# A helical minibinder for the CRM domain of CRS2-associated factor 1

A methionine on a loop offers a flexible, nonpolar side chain at one surface of our target, the CRM domain of chloroplastic CRS2-associated factor 1 from Arabidopsis thaliana. Nearby lie an isoleucine, a strand carrying a lysine, and the face of a helix.

Target sequence: EGLTRQEATNMRRKGRELMPICKLGKNGVYCDLVKNVKEAFEVCELVRIDCQGMKGSDFRKIGAKLKDLVPCVLVSFENEQILIWRGREWKSSLTTP

Starting binder, 86 residues: SPKEKLQKKIEKLFDAARALYIEARRGPEKLSKKEVRKRIKKANKYIKETKKAIKKAEKGSYNYRNAKETLKALKKTKEEFKELLQ

In silico complex, binder last:
Amino acid sequence: EGLTRQEATNMRRKGRELMPICKLGKNGVYCDLVKNVKEAFEVCELVRIDCQGMKGSDFRKIGAKLKDLVPCVLVSFENEQILIWRGREWKSSLTTP
Amino acid sequence: SPKEKLQKKIEKLFDAARALYIEARRGPEKLSKKEVRKRIKKANKYIKETKKAIKKAEKGSYNYRNAKETLKALKKTKEEFKELLQ
Repeated sequence: EGLTRQEATNMRRKGRELMPICKLGKNGVYCDLVKNVKEAFEVCELVRIDCQGMKGSDFRKIGAKLKDLVPCVLVSFENEQILIWRGREWKSSLTTP
Repeated sequence: SPKEKLQKKIEKLFDAARALYIEARRGPEKLSKKEVRKRIKKANKYIKETKKAIKKAEKGSYNYRNAKETLKALKKTKEEFKELLQ
């Protein structure tokens, strides 16, 4: 996964200041989320995802499924939101659908 | 239904807010000051529309929460664009 302990701590601190710009909707449709996350990663190293549409869900399971669909590192799960990092070796032009 | 119509409107506003948010982070390397001022006007328009949606939404509903989050994103993005003009 590539995170040192210090990097993870710094990312959690920075991530608490981020507003979510991606959402997992009421129906849990991941296709739109994956697209939106890929777009956000073009300009943001860290992305916060609002999952309130699936209130009561197992957010660790949601995060694991997201990791299967888009290259990212799961940083934290707080307040029905997921914080992800695009990763150290992220490449813009090489991650096409 | 009116609630579904409102939901679709709010979802489009959130998508627009995300697009503006991404453009602001590209910074002056991609946008002239004239283009930045246009984005501020766009953000103001979307802020007005989002406030109307909040008034229509039932307090505590998904629509209400989604519109409130959209408004926060638009306001932050507007401020980021304004910083690009300084």

The binder's helix 1 lies against target I21, C22, K23 and the target helix, while its helix 3 reaches target M19 and K23. Below, target residues are labelled as such, and all others belong to the binder. Every structure and outcome is a computed prediction, untested by experiment.

## Helix 3 and positions outside the interface

The first variant combines Y62N and K72I in helix 3, where Y62 rests against target K26 and G53, and K72 against target M19. The predicted consequence for complex formation is negligible, so the starting design remains the running best. Both new side chains only graze the target, but Y21 reaches target M19 and R65 forms a salt bridge with target D50, perhaps compensating.

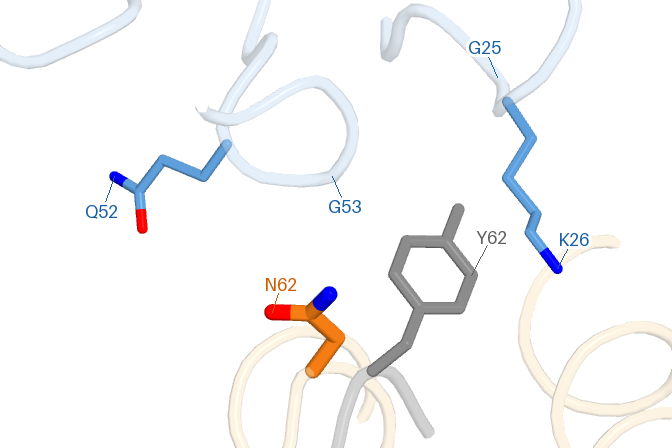
Y62N beside target G25, K26, Q52 and G53, with the old side chain gray, the new one orange and target residues blue. Each close-up shows one of several predicted models, with close polar atoms joined by dashes; the text follows the consensus of the predictions, so the two can differ.

K12G in helix 1 and E79K in helix 3 replace residues with no lasting target contact. The modelled variant looks like neither a better nor a worse binder and is set aside. Neither replacement engages the target.

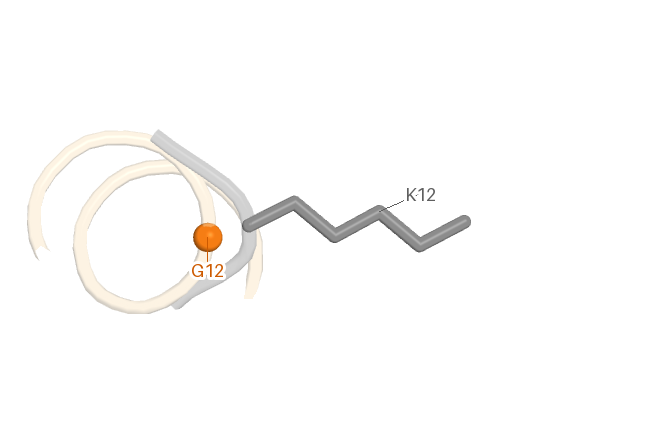
K12G, with no target residue near enough to draw.

K3E is next paired with K12G, both at helix 1 positions outside the interface. Predicted affinity improves, and this variant becomes the running best. The new residues also stay clear of the target, so contacts do not explain the gain.

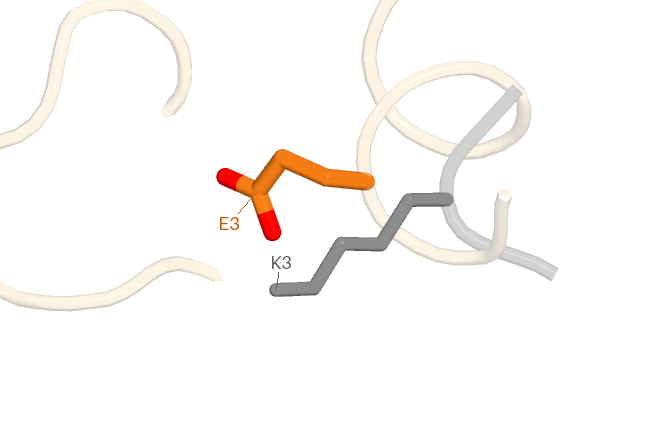
K3E, with no target residue within drawing range.

## The center of the interface

F14D and R18K alter helix 1. F14 lies across target I21, C22 and K23, while R18 touches target I21 and N36, hydrogen bonding to N36 and the I21 backbone. The variant gives a large loss of predicted affinity and is dropped. It has no reliable placement on the target; plausibly, a small charged aspartate cannot cover the surface as a ring does, and lysine cannot reproduce arginine's hydrogen bonds.

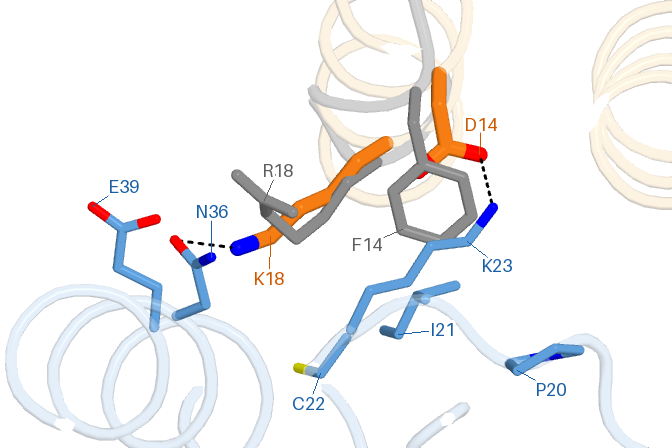
F14D and R18K with target P20, I21, C22, K23, N36 and E39.

F14R replaces the same ring, and N66E replaces a helix 3 hydrogen bond partner of target K23. Complex formation is predicted to suffer greatly, and neither change is kept. Glutamate could in principle pair with the target lysine, but the structure is too uncertain to show this or to apportion the loss.

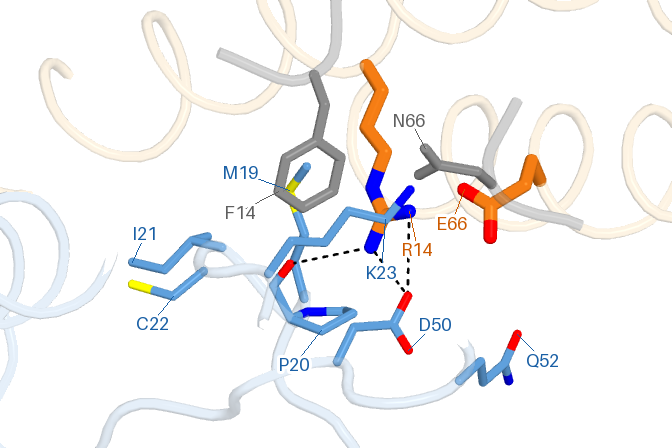
F14R and N66E with target M19 through K23, D50 and Q52.

F14V and R18Y put uncharged residues at the positions covering target I21 through K23 and N36. In the model this looks like a far worse binder, and it is discarded. No dependable arrangement emerges. Valine may be too short to replace the ring, or the missing arginine may be responsible.

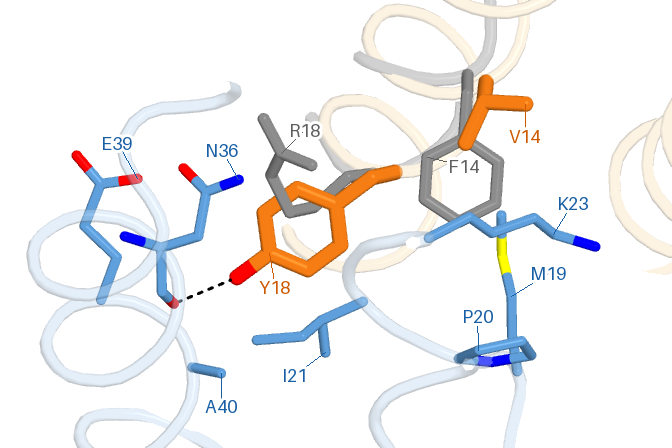
F14V and R18Y near target M19, I21, K23 and N36.

## Helix 3 along the target loops

A73D changes an alanine that only brushes target M19. Computed affinity improves, giving a new running best. D73 now rests against target M19, and the binder shifts: F14 gains target M19 and P20, and A17 also meets the methionine, while R18 loses its hydrogen bonds and Y21 leaves target I21. Aspartate is an unlikely partner for methionine, so the benefit of this single change probably comes through the repositioning.

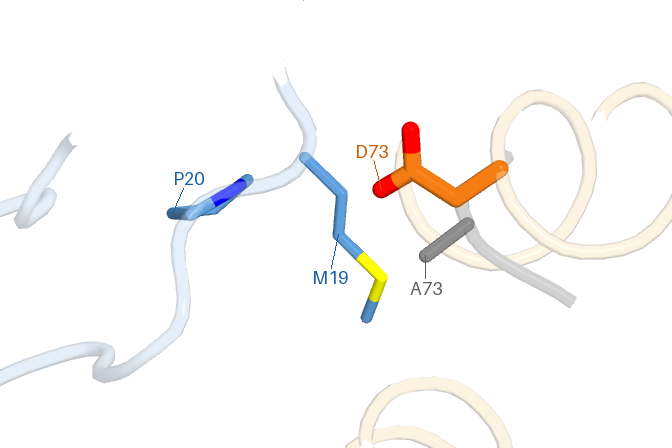
A73D beside target M19 and P20.

Y62K and N66L replace a tyrosine now skimming target G25 and the asparagine bonded to target K23. Predicted affinity falls steeply, and the variant is dropped. Its placement is unreliable. Leucine's side chain cannot hydrogen bond, which may matter, though the tyrosine change could also contribute.

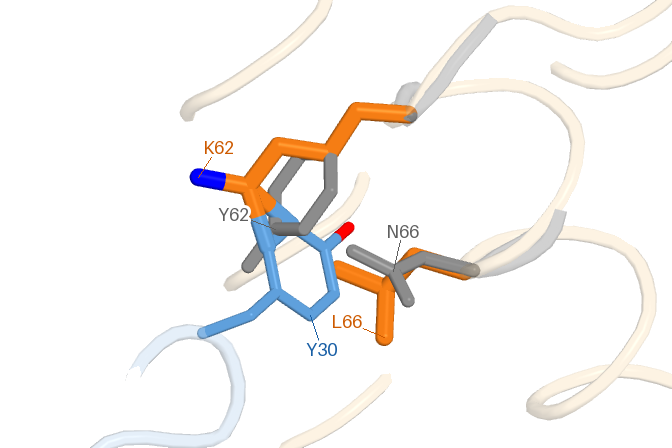
Y62K and N66L near target Y30, with the old binder superimposed on the new pose.

I22V shortens a helix 1 residue lying against target A40 and V43, and T70D replaces a threonine just reaching target K23. No real difference in complex formation is expected, so the running best stands. D70 forms a salt bridge with target K23 while V22 nearly loses the target helix, and these effects may cancel.

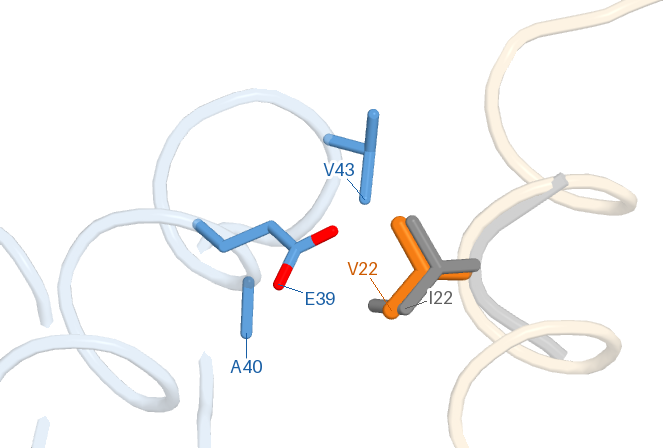
I22V facing target E39, A40 and V43.

E79K now comes alone, at a position still without a steady partner. The modelled variant binds about as well as the running best and is not retained. K79 likewise finds no partner, although nearby K76 pairs with target E17.

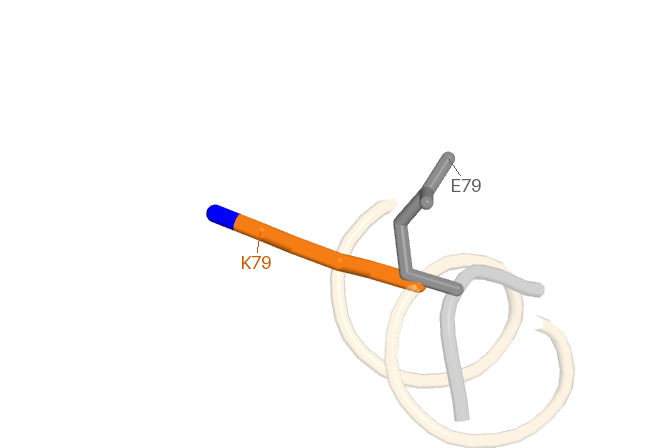
E79K, with no target residue close enough to show.

## Around the methionine and along helix 1

F14Y adds a hydroxyl to the ring spanning target M19 through K23, and D73Y enlarges a neighbor of target M19. Predicted affinity holds level, and the running best stays. Y14 keeps target M19 and K23 and hydrogen bonds to the target P20 backbone. Y73 covers target L18 through P20, bonding to the target's L18 backbone and R48. An aromatic replacement at position 14 thus seems tolerable, but new hydrogen bonds need not help, perhaps because they replace bonds to water.

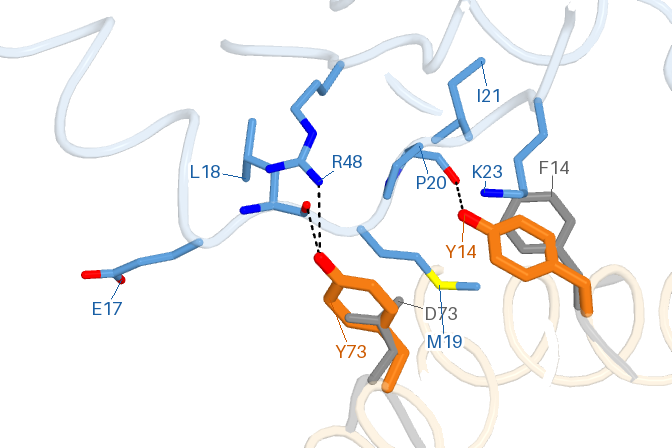
F14Y and D73Y with target E17 through I21, K23 and R48.

D15N in helix 1 and V36I in helix 2 alter residues lacking stable target contacts. The result is parity in predicted affinity, and neither is adopted. Target V29 gains contact with E11, F14 and, faintly, N15, apparently to little net effect; I36 stays away from the target.

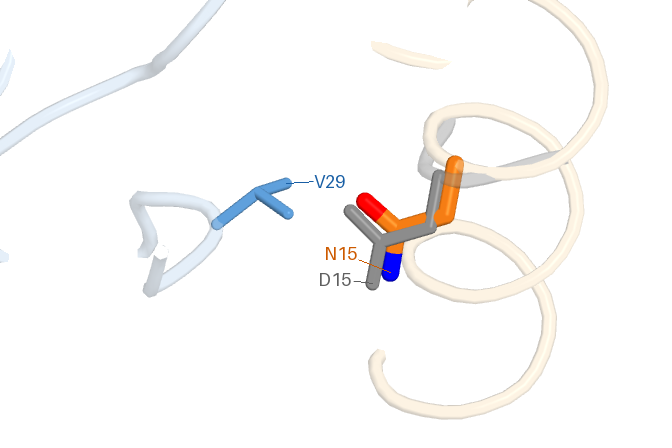
D15N beside target V29.

Y21A removes a ring resting on target M19, and K76Y replaces a lysine bonded to the target E17 backbone. The predicted consequence is a large loss in complex formation, and the variant is rejected. No trustworthy complex results. Uncovering the methionine is a plausible cause, but the two changes cannot be separated.

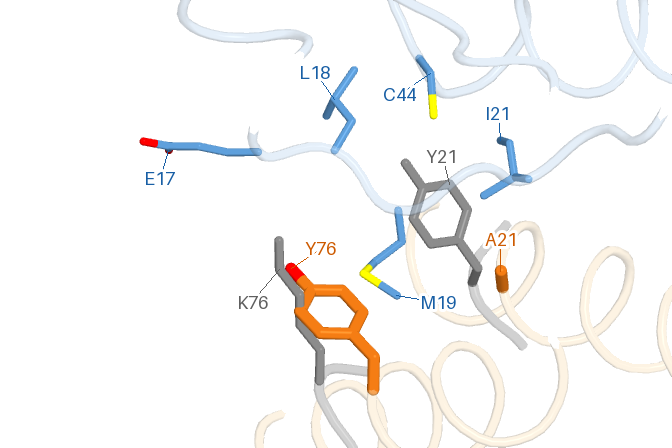
Y21A and K76Y with target E17, L18, M19, I21 and C44.

D15N and E79K together remove acidic side chains that have no steady target partners. In the model this looks like a slightly better binder, and it becomes the running best. N15 grazes target Y30, K79 remains free, E11 and F14 meet target V29, and R18 trades a salt bridge with target E39 for its earlier bond to the target I21 backbone. Each change has appeared in variants without benefit, so any explanation of this small gain is tentative.

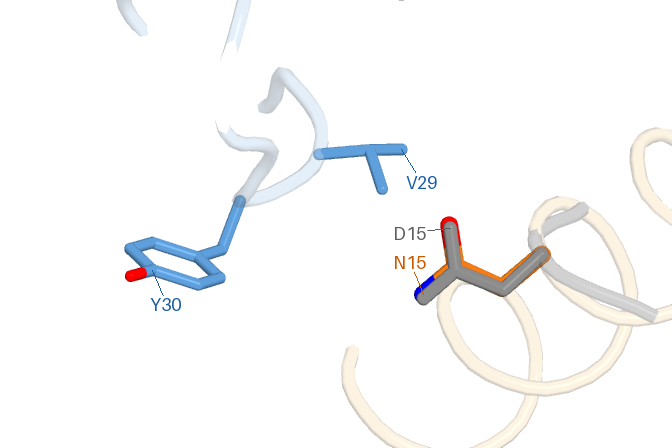
D15N near target V29 and Y30.

F14R and R18L replace the ring covering target M19 through K23 and V29, and the arginine against target I21 and N36. Computed affinity declines sharply, and the running best is kept. The binder cannot be placed with confidence, as with every nonaromatic replacement of F14, although leucine also forfeits arginine's hydrogen bond.

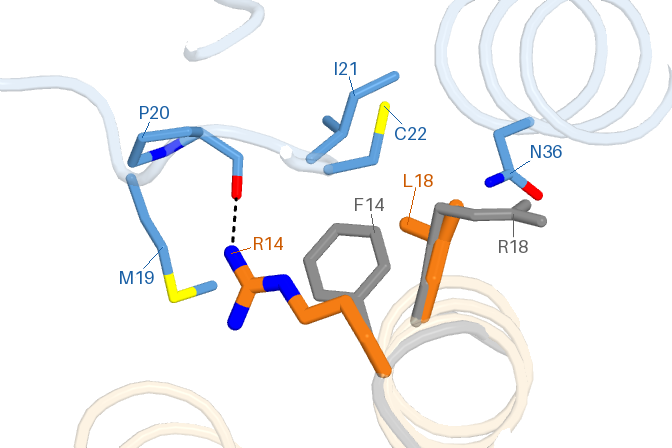
F14R and R18L near target M19 through C22 and N36, with the old binder superimposed on the new pose.

E11Q neutralizes a helix 1 glutamate lying against target V29. Predicted affinity is essentially unchanged, and the change is left out. Q11 hydrogen bonds to the target N27 backbone, and F14 exchanges target V29 for target Y30, apparently an even trade.

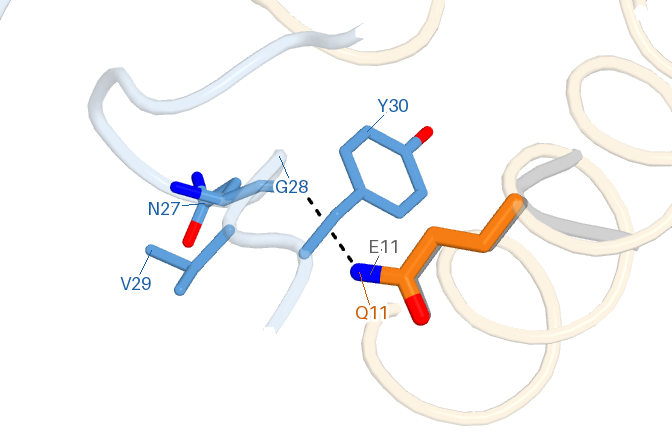
E11Q with target N27, G28, V29 and Y30.

## The whole interface

The best design carries K3E, K12G, D15N, A73D and E79K. It is predicted to bind far better than the start, with moderate confidence in the modelled interface.

Final sequence: SPEEKLQKKIEGLFNAARALYIEARRGPEKLSKKEVRKRIKKANKYIKETKKAIKKAEKGSYNYRNAKETLKDLKKTKKEFKELLQ

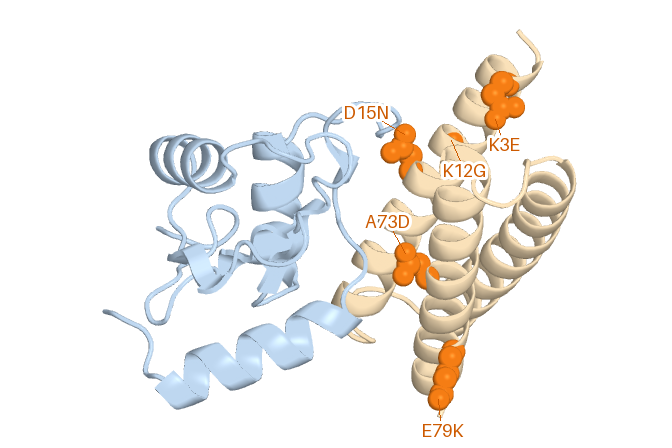
The final complex, with the target pale blue, the binder pale orange and side chains that differ from the start as orange spheres.

The predictions favor an aromatic residue at position 14, spread over target M19 through K23, with A17, Y21 and D73 gathered around the methionine. At position 73, aspartate outperforms alanine, and tyrosine is tolerated alongside F14Y. R18 supplies a long hydrogen bond donor at target I21, while I22, R25 and R26 cover target V43. Polar side chains on helix 3 complete the interface: N66 and E69 meet target K23, R65 meets target Q52, and K76 meets the target E17 backbone.

The predictions disfavor charged or small residues at position 14, and variants that give up R18, N66, or Y21 together with K76. Each of those losses comes from paired changes, so individual contributions remain inferences. Extra salt bridges and hydrogen bonds at the rim bring little predicted benefit, and keeping the target's methionine loop covered appears to matter more.